User: The target is hydantoin racemase from Pyramidobacter.

Target sequence: MSEKKKIGLIRVLTTPDQELLQLHGRMIESCFPGLSVESRCIADQDEGIHDEASHAKALPKVLALGRAFADENVDAVYISCAGDPGVGILQRELAVPVVGAGTATAHVASAYGVSVGVLGITDDVPEEIAKILGGRIVGSLRPPQIHTTLDLFRPDAMDALAEAGCALKSKGAKLLLLACTGLATINAAPELRRRVGLPVLDPLRCAATCLWTALC

Starting binder sequence: NEEEEDERALQELIEEFREASEEGDATLREGRRMFYEKFADRLKDDKNKFIRYHYRFMQAVREYLDEKERRR

Computed backbone of the complex, before any changes:
């Protein structure tokens, strides 16, 4: 068996629940068995990241964890948040690759060279996704019932997401980009592909693709 | 204890879904409704466990439905 490459994964919410903490890493490992993921979360961030204030609060803690992982000689650092807190800073500072969920997904989307619909849980496209895709973004939608990641667990959430996906398709999208790791948690992409009839990019799978390609 | 009781409830719900699917071709949508009815109020104060249990339940549902489809 080939030696596995170790990924330091940073969760941007505080949780004492080890199974939840490791969930994103386990999903990555299932896609690419050659990756071994060690997950940590930042402290004092029960609210996660949902606006500029929470992003600013999280940023120094994300940087500290990224540096700690690098000091422990991981093969790469992955920030599991579509908002990409600290990704650019750590990319400049660390000797190992640094990948964020938002930038990874946006770069994968750009390879297709087509119009992109952004489906998320916020009204705005995350800044790094917008920078990378620019004019390729034909629309961004948040289903009106979905404001937080917990709303994704509502019985009607998938129907609302599919309706938003179809609306983006009607606006000319040839590809859907899922701009929230919570959409990966509920495994939305396969169902959206079937119901909307477009390719759909899952942010955890996009990040795992980038990590695998660089290290394995 | 409470952890064991919650775990038992999850396993029972998985079996309930399987029975519903054999009887009436329950779908992913039906599975989501069943989970929410069982656990939304029960786990309202433990968001982490709610998310974890939802993931585990829906994974079991998808695996079962895929297996059932292959048998047709």
């Amino acid at each position: 068996m080939s030696e596995k490459k170790k990924i330091g994964l940073i969760r941007v919410l505080t949780t004492p629940d080890q199974e939840l903490l490791q969930l994103h890493g386990r999903m990555i490992e299932s896609c690419f068995p050659g990756l071994s993921v060690e997950s940590r979360c930042i402290a004092d961030q029960d609210e996660g990241i949902h606006d500029e204030a929470s992003h600013a609060k999280a940023l120094p803690k994300v940087l500290a964890l990224g540096r700690a992982f690098a000091d422990e000689n991981v093969d790469a650092v992955y920030i599991s948040c579509a908002g990409d807190p600290g990704v650019g800073i750590l990319q400049r500072e660390l000797a190992v690759p640094v990948v964020g969920a938002g930038t990874a997904t946006a770069h994968v989307a750009s390879a297709y060279g087509v119009s992109v619909g952004v489906l998320g849980i916020t009204d705005d496209v995350p800044e790094e996704i917008a920078k990378i895709l620019g004019g390729r973004i034909v629309g961004s939608l948040r289903p009106p019932q979905i404001h937080t990641t917990l709303d994704l667990f509502r019985p009607d959430a998938m129907d609302a997401l599919a309706e938003a996906g179809c609306a983006l398709k009607s606006k000319g999208a040839k590809l859907l980009l899922l701009a929230c790791t919570g959409l990966a948690t509920i495994n939305a992409a396969p169902e959206l592909r079937r119901r909307v009839g477009l390719p759909v990019l899952d942010p955890l799978r996009c990040a795992a693709t980038c990590l695998w390609t660089a290290l394995c | 204890n409470e952890e064991e009781e919650d775990e038992r409830a999850l396993q029972e719900l998985i079996e309930e879904f399987r029975e519903a699917s054999e009887e009436g071709d329950a779908t992913l949508r039906e599975g989501r409704r069943m989970f929410y009815e069982k656990f939304a109020d029960r786990l309202k104060d433990d968001k982490n466990k709610f998310i974890r249990y939802h993931y585990r339940f829906m994974q079991a549902v998808r695996e079962y439905l895929d297996e059932k489809e292959r048998r047709r």

Advisor: The structures here, and every verdict on whether a change strengthens, weakens or preserves binding, are computed rather than measured.

User: If the binder carries R33E, D41E and R42K, how does it fare against the starting design?

Advisor: It is predicted to bind better. In the binder's second helix, Arg33 only grazes the target's Pro155, whereas Glu33 rests against it. Binder Arg29 also gains packing and a backbone hydrogen bond with Pro155, and binder Leu28 meets target Glu191. Loop positions 41 and 42 make no lasting contact before or after. A closer fit around Pro155 may explain the gain, though no substitution is tested alone. All three carry forward.

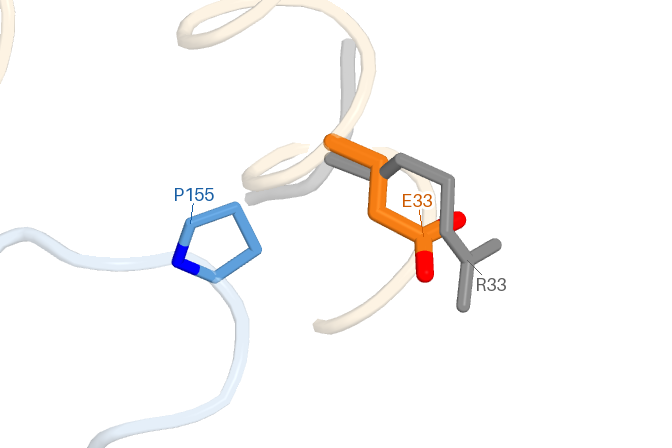
R33E beside target Pro155, with the old side chain gray, the new one orange and target residues blue. Each close-up shows one of several predicted models, with close polar atoms joined by dashes; the discussion ignores those that don't recur across predictions.

User: Does adding N48D make it bind more tightly than the best design so far?

Advisor: Yes, tighter binding is predicted, and N48D stays. In the third helix, Asp48 keeps Asn48's hydrogen bond to target Thr15 and its packing against Asp17 and Leu20. A carboxylate may accept that bond more strongly, but it also puts like charge near Asp17, so the contacts don't fully explain the gain.

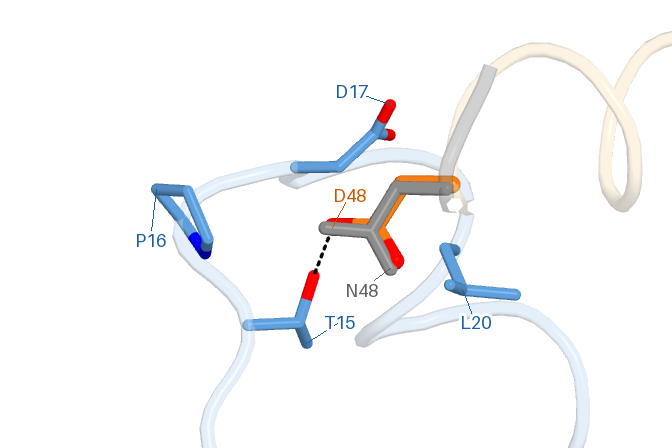
N48D with target Thr15, Pro16, Asp17 and Leu20.

User: Is the H54T variant worse at binding?

Advisor: Yes, it is predicted to be far worse. Both histidine and threonine at this third-helix position touch target Phe153, but binder Arg32 loses its contact with Pro155. A small, branched side chain probably covers the aromatic ring less well than histidine's flat face. His54 stays.

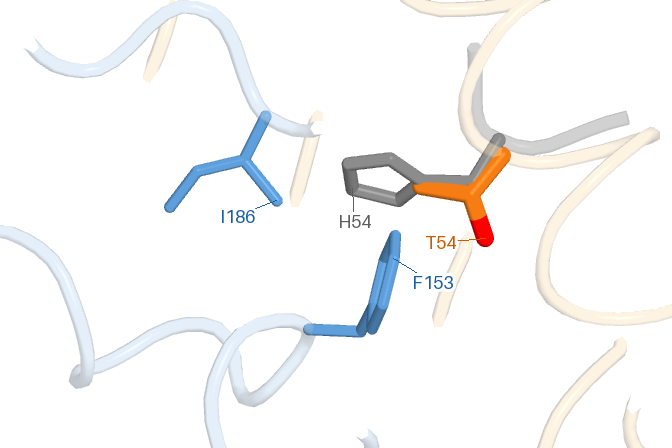
H54T with target Phe153 and Ile186.

User: Should a design with L28E, F50M and Y55I keep, gain or lose binding?

Advisor: It is expected to lose a great deal, and is dropped. Beforehand, binder Leu28 brushes target Glu191 and Arg194, Phe50 lies against Phe153, and Tyr55 covers Leu23 and Met27. The variant cannot be placed reliably on the target. Removing aromatic rings from a hydrophobic patch is a plausible cause, as is adding an acid near Glu191.

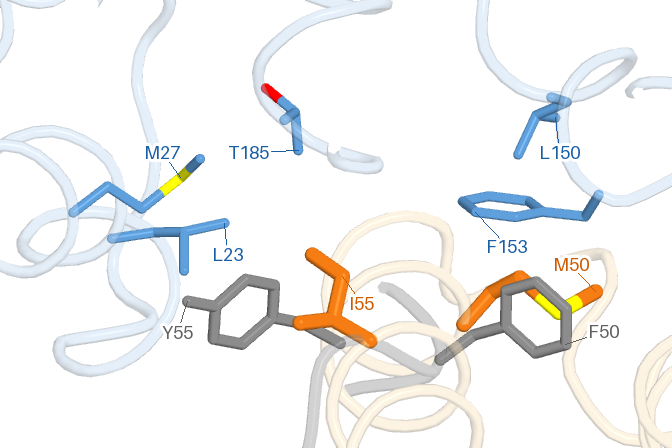
Y55I and F50M with target Leu23, Met27, Leu150, Phe153 and Thr185.

User: How would the binder fare with R29K and R56K?

Advisor: Likely better, by prediction, and both carry forward. Lys29 keeps the salt bridge to target Asp159 but gives up arginine's contacts with Pro155. In the third helix, Lys56 forms a salt bridge with target Glu19, which Arg56 hardly reaches. Binder Arg52 loses its own bridge to Glu19, and binder Asp48 no longer has its charge close to Asp17. This rearrangement of charges may help, though neither lysine can be credited alone.

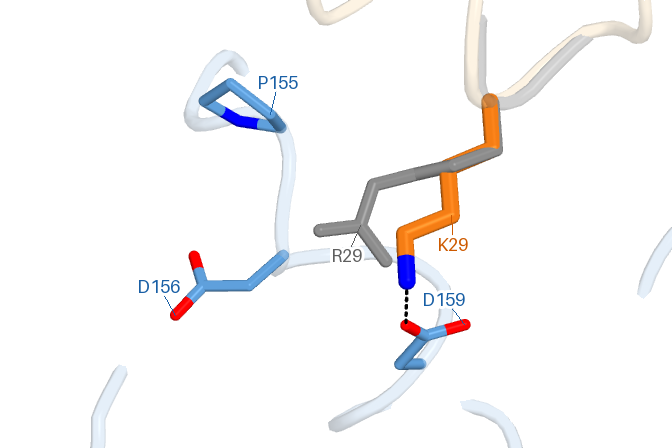
R29K with target Pro155, Asp156 and Asp159.

User: Does E33T tighten binding?

Advisor: No, predicted binding is essentially unchanged. Thr33 only skims target Pro155, where Glu33 packs against it, which suggests this contact contributes little by itself. Glu33 is retained.

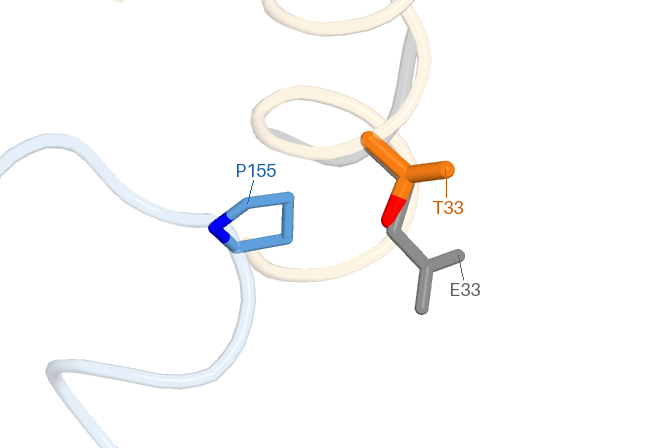
E33T beside target Pro155.

User: Is a design with K29R and E33D worse than the best design so far?

Advisor: Yes, much worse in the prediction, so neither is kept. Arg29 holds the bridge to target Asp159, regains its contacts with Pro155 and adds one with Asp156, while binder Arg52 bridges to Glu19 again. The shorter Asp33 scarcely reaches Pro155, but the same is true of the tolerated Thr33. The contacts don't account for this loss.

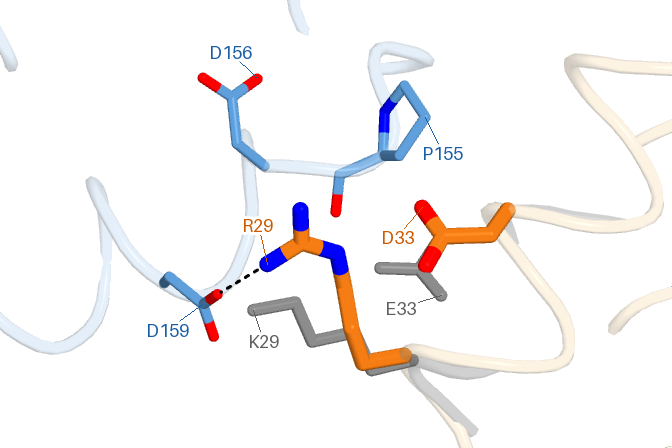
K29R and E33D with target Pro155, Asp156 and Asp159.

User: With E5K and D25P, is binding expected to hold, rise or fall?

Advisor: It is expected to hold. Binder position 5, in the first helix, and position 25, in a loop, have no sustained target contact in either form. That probably explains why a charge reversal and a rigid proline pass unnoticed. Neither is adopted.

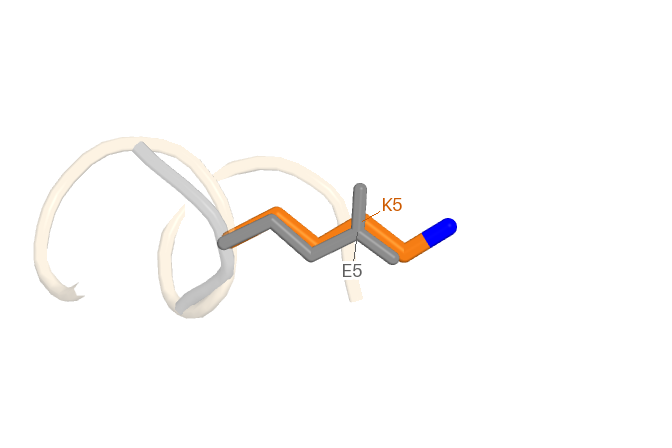
E5K, with no target residue near enough to be drawn.

User: Were the binder to carry E30Q, how would it compare?

Advisor: Likely on par, according to the prediction. Although position 30 is in the second helix, neither glutamate nor glutamine there steadily touches the target, so the charge seems dispensable. The design keeps Glu30.

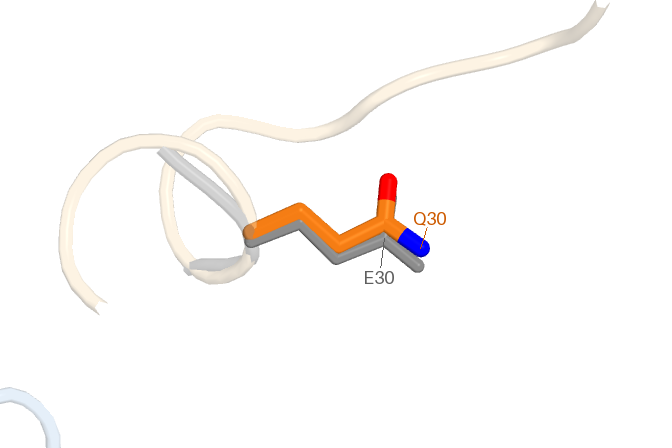
E30Q, with no target residue within drawing range.

User: Do R32K and I51K give tighter binding?

Advisor: No, predicted binding is far weaker, and both are discarded. Binder Arg32 lies against target Pro155 and Met158 and forms a salt bridge with Glu191, while Ile51 nestles among Leu20, Leu150 and Phe153. With the lysines, no dependable bound arrangement emerges. Burying a charge among those hydrophobic residues is probably costly, although losing arginine's reach may matter too.

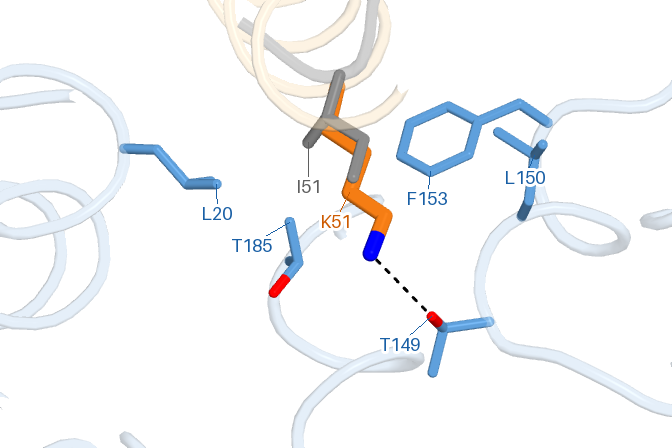
I51K with target Leu20, Thr149, Leu150, Phe153 and Thr185.

User: Is the variant with Y36F and D48N a worse binder?

Advisor: Yes, it is predicted to be far worse, and is set aside. In the second helix, Tyr36 touches target Phe153, Arg154 and Pro155, but Phe36, lacking the hydroxyl, loses Phe153. Asn48 makes the same contacts as Asp48, and binder Arg52 regains its bridge to Glu19. Since D48N undoes an earlier gain, the loss cannot be pinned on the hydroxyl alone.

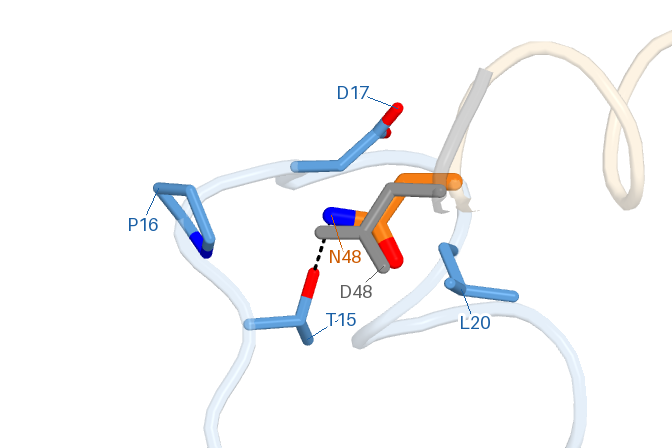
D48N with target Thr15, Pro16, Asp17 and Leu20.

User: Would Y55F keep, gain or lose binding?

Advisor: It is predicted to keep it. Phe55 covers target Leu23 and Met27 just as Tyr55 does, suggesting that these nonpolar side chains need the ring and have little use for the hydroxyl. With nothing gained, Tyr55 remains.

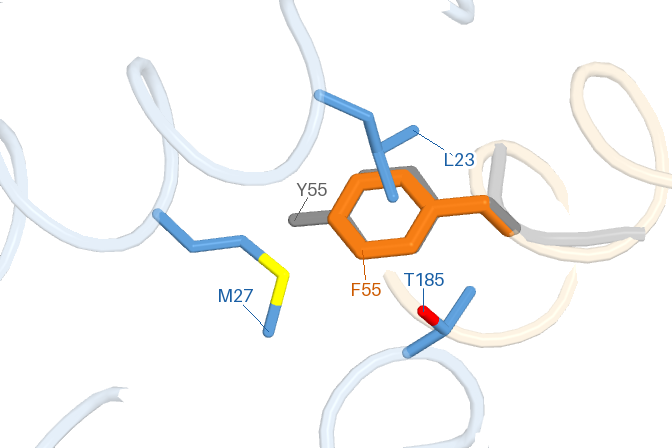
Y55F with target Leu23, Met27 and Thr185.

User: How does the binder fare with I51T, R52L and H54N together?

Advisor: Worse, by prediction, so none is kept. The smaller, more polar Thr51 still touches target Leu20 and Phe153 but loses Leu150. Leu52 stays against Glu19 but gives up arginine's packing and salt bridge with Asp17, and binder Asp48 also stops packing on Asp17. Asn54, like histidine, touches Phe153. Thinner hydrophobic packing and the missing charge pair could both contribute.

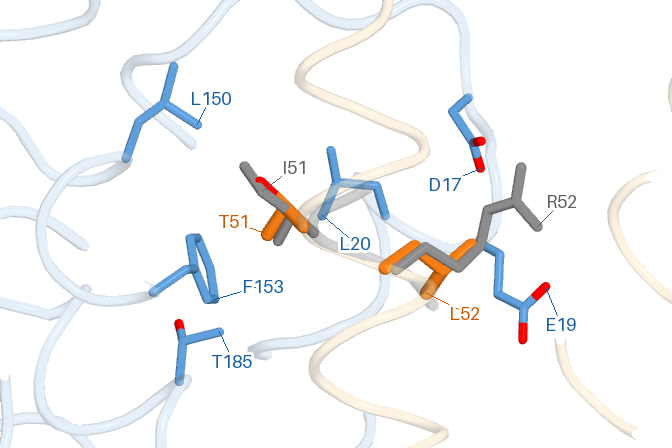
I51T and R52L with target Asp17, Glu19, Leu20, Leu150 and Phe153.

User: Does a design with R52A and R62K bind more tightly?

Advisor: No, binding is predicted to weaken, and both arginines stay. Ala52 touches target Glu19 but loses Asp17 and its salt bridge. Farther along the third helix, Lys62 only brushes target Asn187, which Arg62 leans on. This again hints that the acidic patch favors a positive residue at 52, though that substitution is not isolated.

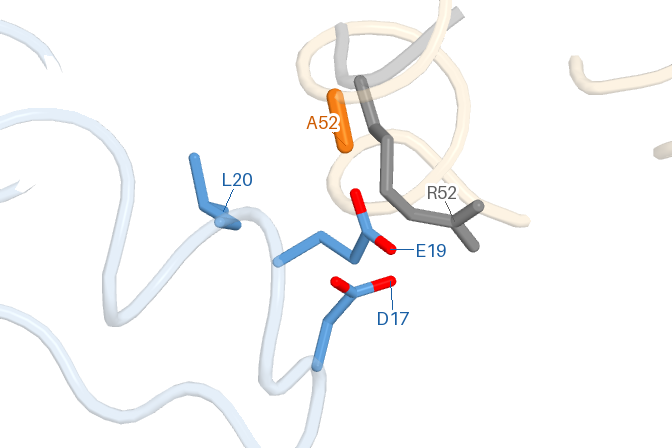
R52A with target Asp17, Glu19 and Leu20.

User: Is binding worse with D25P, D45N and Y53F?

Advisor: No, the predictions are comparable. Binder loop positions 25 and 45 and third-helix position 53 have no stable target contact before or after. Binder Arg52 recovers its bridge to Glu19, with no evident benefit. The best design so far is unchanged.

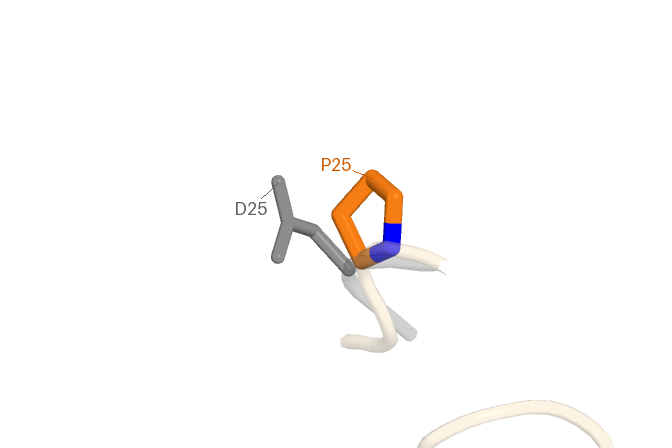
D25P, with no target residue close enough to appear.

User: Are R32Q, Y36F and R52K expected to keep, gain or lose binding?

Advisor: A large loss is expected, and they are not adopted. The variant has no trustworthy modelled position on the target, so its contacts are unknown. Gln32 lacks the charge for Arg32's bridge to target Glu191, Phe36 lacks the hydroxyl of a tyrosine that reaches Phe153, and Lys52 is shorter than the arginine that pairs with Asp17. Any of these could contribute.

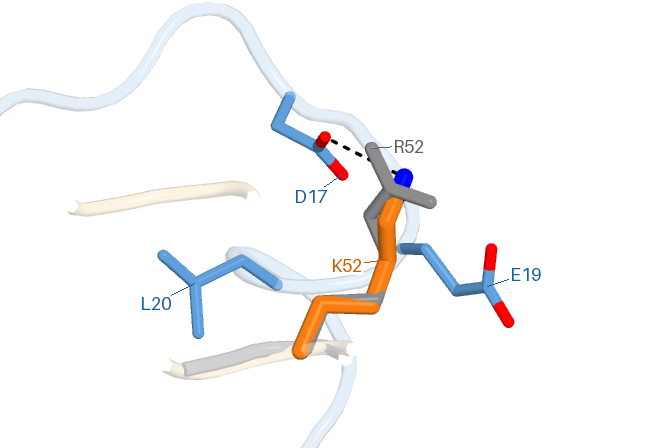
R52K with target Asp17, Glu19 and Leu20.

User: Which design is best overall?

Advisor: The one carrying R29K, R33E, D41E, R42K, N48D and R56K. It is predicted to bind far better than the starting design, with a confidently modelled interface.

Its sequence is: NEEEEDERALQELIEEFREASEEGDATLKEGREMFYEKFAEKLKDDKDKFIRYHYKFMQAVREYLDEKERRR

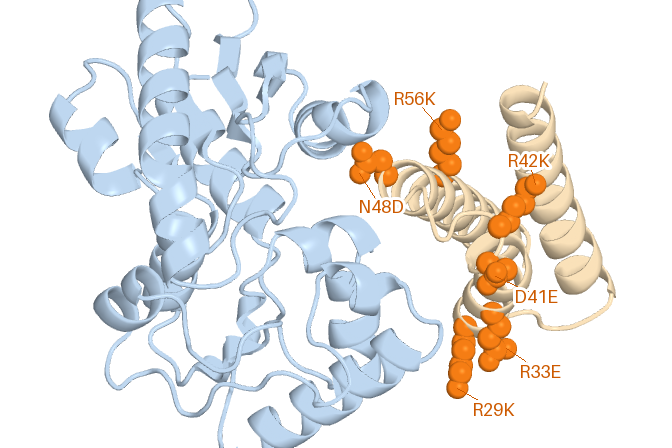
The whole final complex, with the target pale blue, the binder pale orange and side chains that differ from the start as orange spheres.

User: What does this target want from a binder?

Advisor: The predictions favor a hydrophobic and aromatic center. Binder Tyr36, Phe50, Ile51 and His54 gather around target Phe153, with Ile51 also reaching Leu20 and Leu150. An aromatic ring at 55, tyrosine or phenylalanine, covers Leu23 and Met27.

Around that center, they favor positive side chains facing the target's acids: binder Lys29 with Asp159, Arg32 with Glu191, Arg52 with Asp17 and Lys56 with Glu19. At 48, aspartate is preferred to asparagine as the hydrogen-bond partner of target Thr15. Binder Glu33, Lys47 and Arg62 add packing against Pro155, Leu150 and Asn187, respectively. Positions without steady contact, such as 5, 25, 30, 45 and 53, tolerate the substitutions tried.

The predictions argue against threonine at 54 and the combination of Arg29 with Asp33. They also disfavor polar or charged residues at 51, losing the rings at 50 and 55, and replacing Arg32, Tyr36 or Arg52, although those lessons come from combined substitutions and are less certain for any single position.